# Nanobody substitutions at the surface of an ABM domain-containing protein

The target was an ABM domain-containing protein from Alteromonadales, and the sequence used may represent one domain of it. The binding site comprised a helical segment and a neighbouring strand, with their adjoining loops.

Target sequence: MQVLELVTFKAKAGTSHEKIIELNELVMEKVKEFQGFIYRSLCYQSTNQSWIDVVYWQDEASAKLAQEQFMQSEVCQQLMSVIDVESTQLQHADILLSSCTQESEQSG

Starting nanobody sequence: EVQLVESGGGLVQAGGSLRLFCAASGFDLSGGVIAWLRQAPGKRREWVALISSRGSATYADSVKDRFTISRDNAKNTVSLQMNSLKPEDTAIYFCARLDGFSPTLWGQGTQVTVSS

The two are predicted to dock like this:
């Protein structure tokens, strides 16, 4: 069963949007290499000043393995240094319907 | 009952050392990611160090080369050796179990006070 991984977090005070995006471009490069990766969007909710990371995985086991692999990386340290770790929340949910691959860059 | 309990805090002079321990009860630490965070007065808890299930350690820049996190799976504990302590290290230190950087279980904390 494919799964959604939903992570929400706030940046540490004084951390720019540009810094968060820059680090998350490095995260994207790493995460794309992990087994079972399908899709990722990093979002920002200005009303709450919250970041929302949406990732689709082939299954929950893939998501868990990817987290273990990511925590061994230098990019993990850099990200941990600029986010408010206490604010971080993680949820997984089964993906029952998705159209994201159907909307992709097909020429008409 | 699933708990994390910190110990080893106290008063120490600047330049000194202290070793903190995080003991788990009700579950096995060997499969999890454990972190130390600290809370200075009037601030949010900030990350200090983490250790992966495989024993890989990562540190915040402010404590790198002074602190060492380690795990003892046989005793079901994680420890934090703190050397060259500074007044800025004064805080309540918490251990936490993480799931994808999200703290899912916290200890009660142990006070560390570094005097000049």
């Amino acid at each position: 069963m494919q799964v959604l991984e939903l992570v929400t977090f706030k940046a540490k005070a004084g951390t720019s949007h540009e810094k968060i995006i820059e680090l998350n471009e490095l995260v994207m490069e790493k995460v794309k290499e992990f087994q079972g990766f399908i899709y990722r969007s990093l979002c920002y909710q200005s009303t709450n000043q919250s970041w929302i990371d949406v990732v689709y995985w082939q299954d929950e086991a893939s998501a868990k393995l990817a987290q273990e692999q990511f925590m061994q990386s230098e990019v993990c340290q850099q990200l941990m240094s600029v986010i408010d770790v206490e604010s971080t929340q993680l949820q997984h949910a089964d993906i029952l319907l998705s159209s994201c691959t159907q909307e992709s860059e097909q020429s008409g | 009952e699933v708990q994390l309990v910190e110990s080893g805090g106290g008063l120490v002079q600047a330049g000194g050392s202290l070793r903190l321990f995080c003991a788990a009860s009700g579950f096995d630490l060997s499969g999890g990611v454990i972190a130390w965070l600290r809370q200075a007065p009037g601030k949010r808890r900030e990350w200090v160090a983490l250790i992966s299930s495989r024993g890989s350690a990562t540190y915040a820049d402010s404590v790198k080369d002074r602190f060492t996190i380690s795990r003892d799976n046989a005793k079901n504990t994680v420890s934090l050796q703190m050397n060259s302590l500074k007044p800025e290290d004064t805080a309540i230190y918490f251990c936490a179990r993480l799931d994808g950087f999200s703290p899912t279980l916290w200890g009660q904390g142990t006070q560390v006070t570094v005097s000049s």

All structures and effects described here were computed, and none was measured experimentally. Residues are numbered sequentially along each chain, not by an antibody scheme.

In the starting model, binder F101 in CDR3 lay against target F70, M71, C76 and M80, and framework W47 covered target Q77, M80 and V85. Binder R44, R45 and D99 formed salt bridges with target D84, E86 and K64, respectively. Each variant was made from, and compared with, the best design so far, termed the working design.

## 1. S53P and F101I

The substitutions S53P in CDR2 and F101I in CDR3 were together predicted to be neutral. Binder S53 had only grazed target E68, and proline made no stable contact. I101 kept target M71 and M80 but exchanged F70 and C76 for I83 and T88, so the hydrophobic contact shifted without disappearing. Binder D99 gained a hydrogen bond to target Q67, while W47 lost target V85. The starting sequence remained the working design.

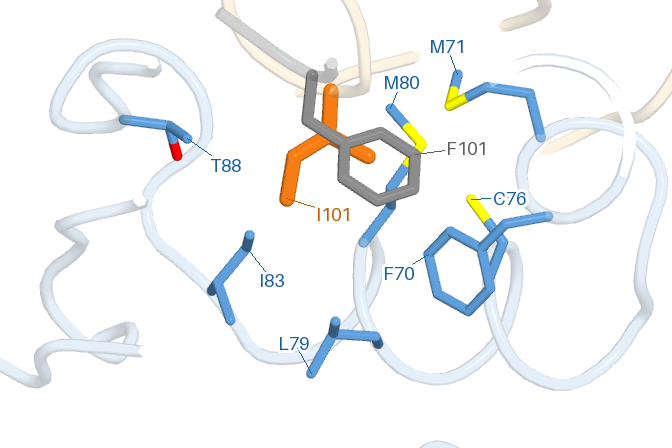
F101I is shown near target F70, M71, M80 and T88, with the old side chain in gray, the new one in orange and target residues in blue. In every panel, a dashed line is a polar contact in that particular model; the text goes by what most predictions agree on, which may be fewer bonds.

## 2. D99I and G100Q

With D99I and G100Q in CDR3, predicted affinity fell sharply. Binder D99 had paired with target K64, and the G100 backbone had hydrogen-bonded to target Q67. The variant could not be placed reliably on the target, so its contacts were unknown. Removing a charge while replacing a flexible glycine may have disturbed the loop. Neither substitution was kept.

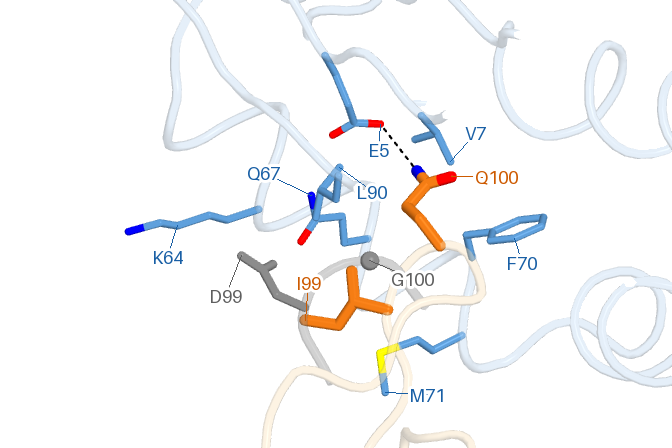
D99I and G100Q are shown with target K64, Q67, M71 and L90.

## 3. S53G and D99N

Combining S53G in CDR2 with D99N in CDR3 reduced predicted binding. Uncharged N99 lost the salt bridge to target K64 and only brushed target Q67 and L90. Binder G53 had no lasting contact, although W47 reached target S81. Giving up an ion pair without a firm replacement was a possible cause, as was added flexibility in CDR2. The working design was unchanged.

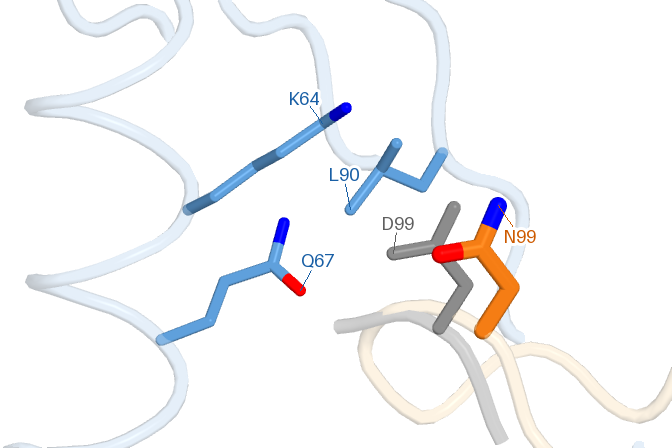
D99N is shown beside target K64, Q67 and L90.

## 4. D28N and F101I

The variant carrying D28N in CDR1 and F101I in CDR3 was expected to be a stronger binder. Binder position 28 had no persistent target contact before or after. I101 gave up target F70 and C76 and settled against M71, M80 and T88, and binder D99 again hydrogen-bonded to target Q67. Because F101I had been neutral alongside S53P, either proline had masked a benefit or D28N contributed indirectly. Both substitutions entered the working design.

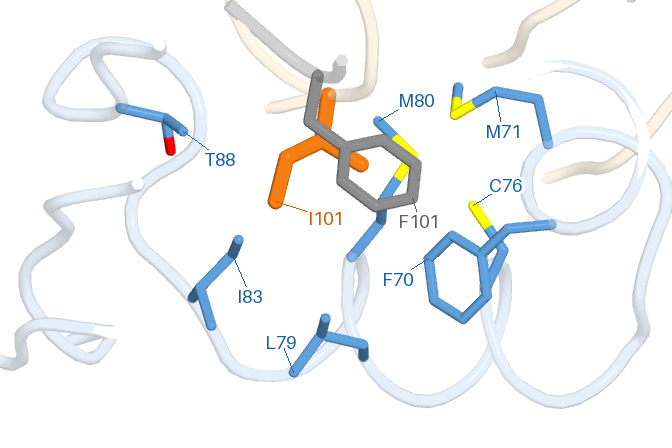
F101I is shown among target F70, M71, C76, M80 and T88.

## 5. R54W, L98R and S102V

R54W in CDR2, with L98R and S102V in CDR3, was predicted to be strongly deleterious. Binder R54 had rested on target Q72, and L98 had lain at the edge of target M71 and M80. Binder S102 had hydrogen-bonded to the target T88 backbone. No dependable binding orientation emerged for the variant. A charge near the methionines or the missing serine hydroxyl could have contributed, as could the bulky tryptophan. All three were discarded.

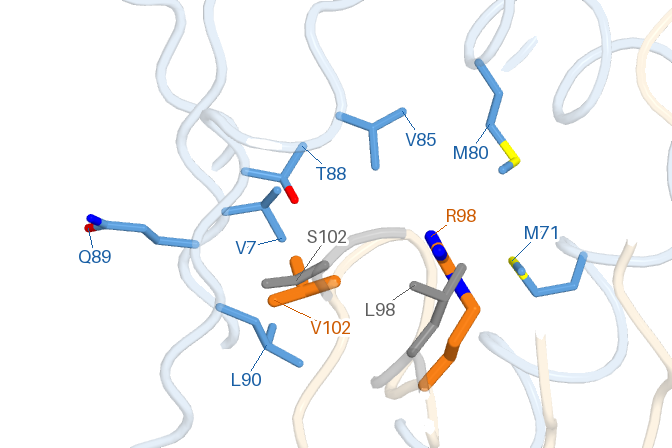
L98R and S102V are shown with target M71, M80, T88 and Q89.

## 6. V33I, S52V and T58N

Predicted affinity rose with V33I in CDR1 and S52V and T58N in CDR2. Binder V33 and S52 had made only marginal contact, whereas the larger I33 met target Q67, E68 and M71, and the more hydrophobic V52 met target M71 and Q72. Binder T58 had simply leaned on target Q77, but the N58 amide hydrogen-bonded to the backbone of target M71 and S73.

Binder L50 moved from target M80 to M71, and the S53 backbone bonded to target E68, while Y59 lost its backbone bond to target Q77. Closer enclosure of M71 and new polar anchoring probably outweighed the losses, although the individual contributions were not separated. All three were carried forward.

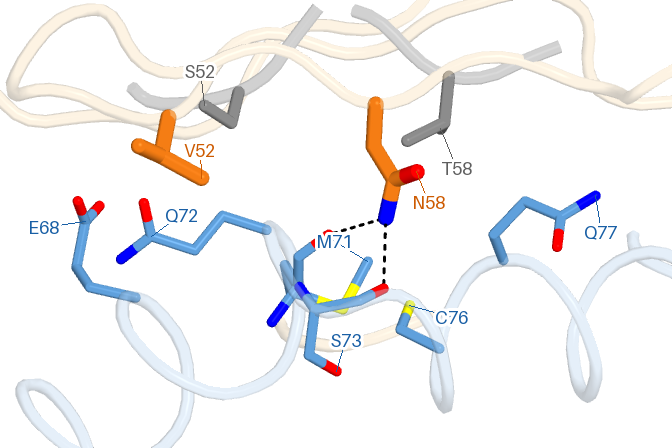
S52V and T58N are shown against target M71, Q72, S73 and Q77.

## 7. I33T and D99E

I33T in CDR1 and D99E in CDR3 left predicted binding about unchanged. The smaller binder T33 gave up target Q67 and E68 and scarcely reached M71. The longer E99 replaced a hydrogen bond to target Q67 with a salt bridge to K64 and contact with L90. These changes may have offset each other, and the variant was not adopted.

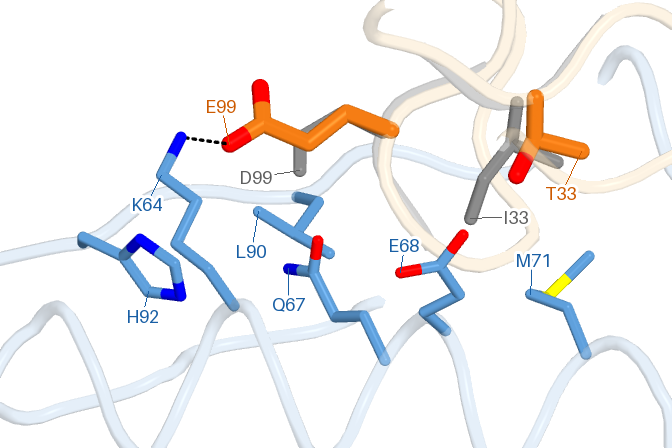
I33T and D99E are shown with target K64, Q67, E68 and M71.

## 8. S53P and D99E

Pairing S53P in CDR2 with D99E in CDR3 was predicted to be harmless. Proline, which lacks both a backbone NH and a hydroxyl, touched target E68 without the hydrogen bonds made by binder S53, but the neighbouring R54 backbone bonded to E68 instead. Binder E99 again traded target Q67 for K64. These polar contacts appeared largely interchangeable, and the working design stayed as it was.

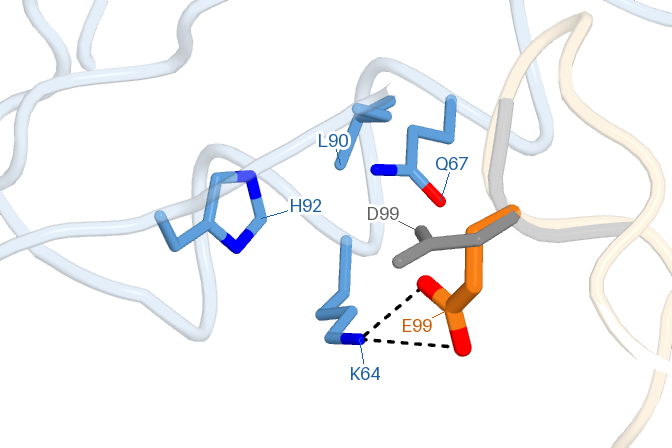
D99E is shown near target K64, Q67, L90 and H92.

## 9. R54S and L98M

R54S in CDR2 and L98M in CDR3 improved predicted binding. Both binder positions remained peripheral: S54 skimmed target E68 and Q72, where arginine had skimmed E68, and the faint contact at position 98 moved from target M71 to M80. The I101 backbone gained a hydrogen bond to target T88. The substituted residues' own contacts did not explain the gain, which may have come from a slight reseating of CDR3. This variant became the working design.

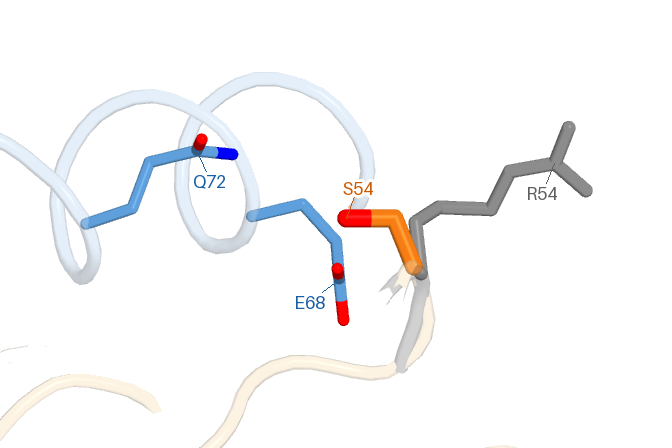
R54S is shown beside target E68 and Q72.

## 10. D99Y and S102A

The CDR3 substitutions D99Y and S102A were predicted to be neutral overall. Binder Y99 lost the aspartate's hydrogen bond to target Q67 but lay across Q67, L90 and H92 and bonded to E60 and H92, indicating that an acid was not essential here. Binder A102 stayed against target T88 and Q89, but the hydrogen bonds from positions 101 and 102 to T88 disappeared. The tyrosine contacts may have compensated. Neither change was retained.

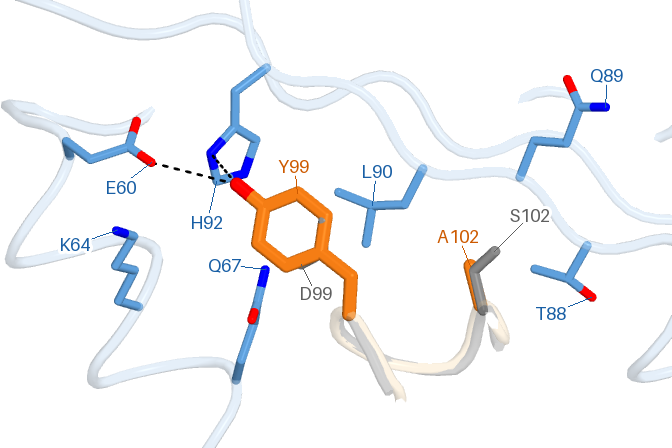
D99Y and S102A are shown with target E60, Q67, T88, L90 and H92.

## 11. L50R and S54T

With L50R and S54T in CDR2, the nanobody was expected to be a much weaker binder. Binder T54 was as peripheral as serine. R50 extended beyond the leucine's contact with target M71 to C76 and M80, and bonded to the backbone of M71 and S73. Binder N58 lost those same backbone bonds, and S56 lost its bond to target Q72. Arginine thus seemed to displace existing interactions while bringing a charge into a nonpolar patch. The variant was rejected.

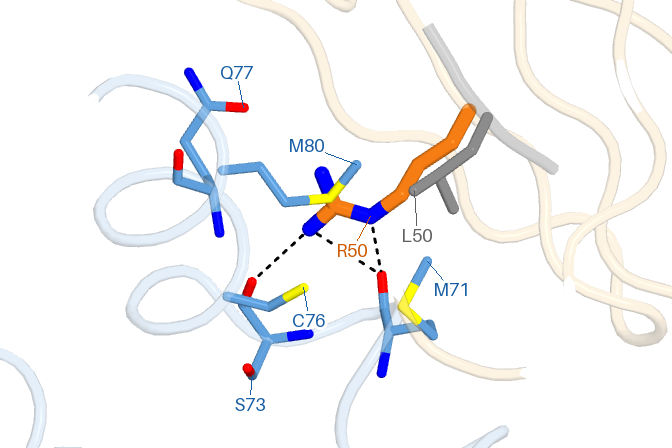
L50R is shown against target M71, S73, C76 and M80.

## 12. Y59F and G100N

Predicted affinity was essentially unchanged by Y59F in CDR2 and G100N in CDR3. Binder position 59 only grazed target Q77, with or without its hydroxyl. N100 made firmer contact than glycine, hydrogen-bonding to target E5 and, through its backbone, to Q67. However, binder I101 lost its backbone bond to target T88, and S102 left target Q89. Gains and losses apparently balanced, and the working design was kept.

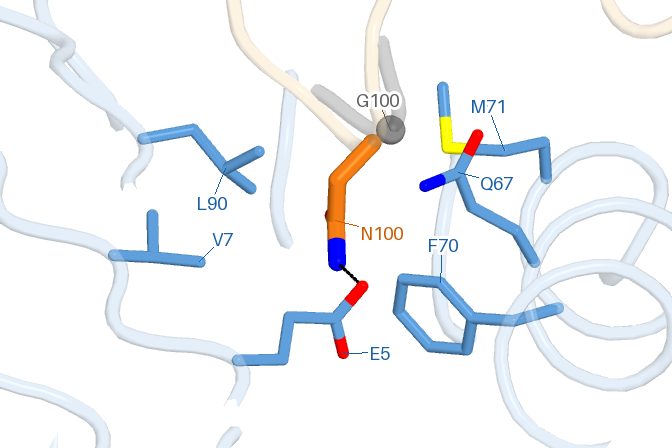
G100N is shown with target E5, Q67 and L90.

## 13. I33K and S102L

I33K in CDR1 and S102L in CDR3 were predicted to be very harmful. Binder K33 formed a salt bridge with target E68 and still touched M71, but I101 lost contact with M71. L102 could not reproduce the serine's hydrogen bonds to target T88 and shifted from Q89 to L90. Since alanine had been tolerated at 102, and both valine and leucine appeared in poor variants, bulk may have mattered more than the missing hydroxyl. Lysine beside M71 could also have been costly. Both substitutions were dropped.

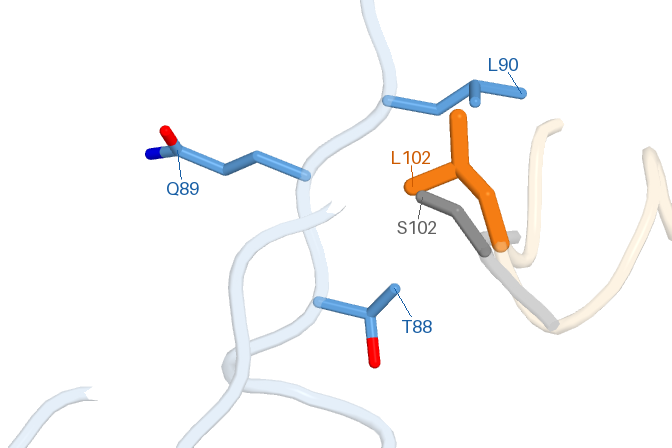
L102 and the serine it replaced in S102L are shown with target T88, Q89 and L90.

## 14. S54Y and P103G

Predicted binding was reduced by S54Y in CDR2 and P103G in CDR3. Binder Y54 made fuller contact with target E68 than serine had. G103 lost the proline's contact with target V85 and only brushed T88, and binder S102 lost a hydrogen bond to T88. Replacing a rigid, nonpolar ring with glycine may have loosened this end of CDR3, although an effect of tyrosine was not excluded. The variant was set aside.

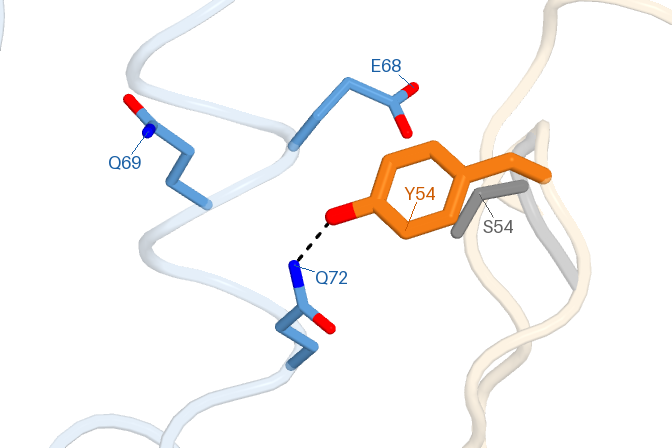
S54Y is shown near target E68, Q69 and Q72.

## 15. Y59H and I101V

Y59H in CDR2 and I101V in CDR3 had no clear effect on predicted affinity. The shorter binder V101 no longer reached target V7 but preserved M71, M80 and T88, including the backbone bond to T88, suggesting that V7 was dispensable. Binder H59 gained a backbone bond to target Q77 as D61 lost its bond to that residue. The working design was not replaced.

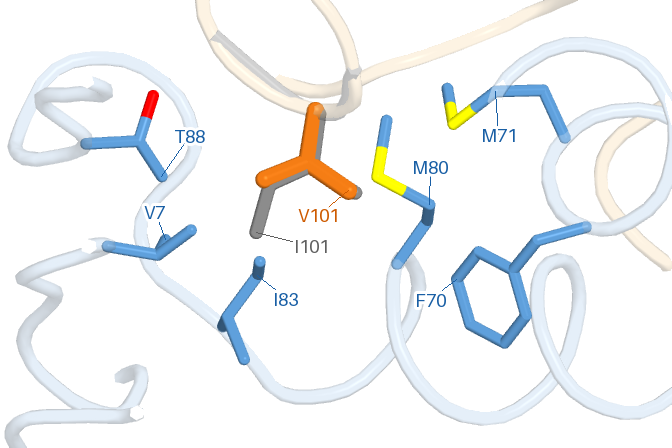
I101V is shown among target V7, M71, M80 and T88.

## 16. L50E and G100A

L50E in CDR2 with G100A in CDR3 was predicted to be deleterious. Binder E50 still touched target M71, but placed a carboxylate against a nonpolar side chain with no salt bridge to offset it. A100 pressed on target Q67, which glycine had only skimmed, while binder D99 lost its bond to Q67 and I101 lost target M71. As with L50R, charge at position 50 was a plausible cause, although alanine may also have shifted CDR3. Neither substitution was adopted.

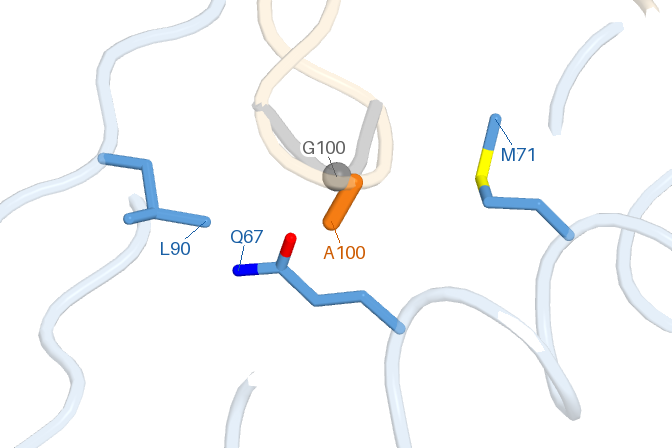
G100A is shown with target Q67, M71 and L90.

## Final design and target preferences

The best design was variant 9, which carried D28N, V33I, S52V, R54S, T58N, L98M and F101I. Its interface was modelled with confidence, and its predicted binding was much improved over the start.

Final nanobody sequence: EVQLVESGGGLVQAGGSLRLFCAASGFNLSGGIIAWLRQAPGKRREWVALIVSSGSANYADSVKDRFTISRDNAKNTVSLQMNSLKPEDTAIYFCARMDGISPTLWGQGTQVTVSS

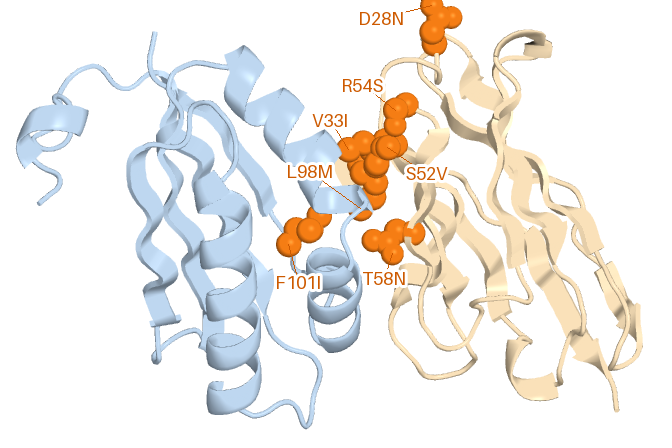
The final complex is shown with the target in pale blue, the binder in pale orange and the side chains that differ from the start as orange spheres.

The predictions favored a nonpolar enclosure of target M71 and M80, formed by binder I33, W47, L50, V52 and isoleucine or valine at 101. Polar contacts surrounded it: binder N58 bonded to the backbone of target M71 and S73, and positions 101 and 102 bonded to target T88. A small residue appeared to suit 102, and P103 covered target V85. Framework R44, R45 and E46 engaged target D84, E86 and K12, but were never varied.

Binder position 99 accepted aspartate, glutamate or tyrosine, and position 59 tolerated other aromatic residues. Although every substitution was tested in combination, the predictions argued against charges near the target methionines at binder positions 33, 50 and 98, larger hydrophobic residues at 102, and glycine at 103.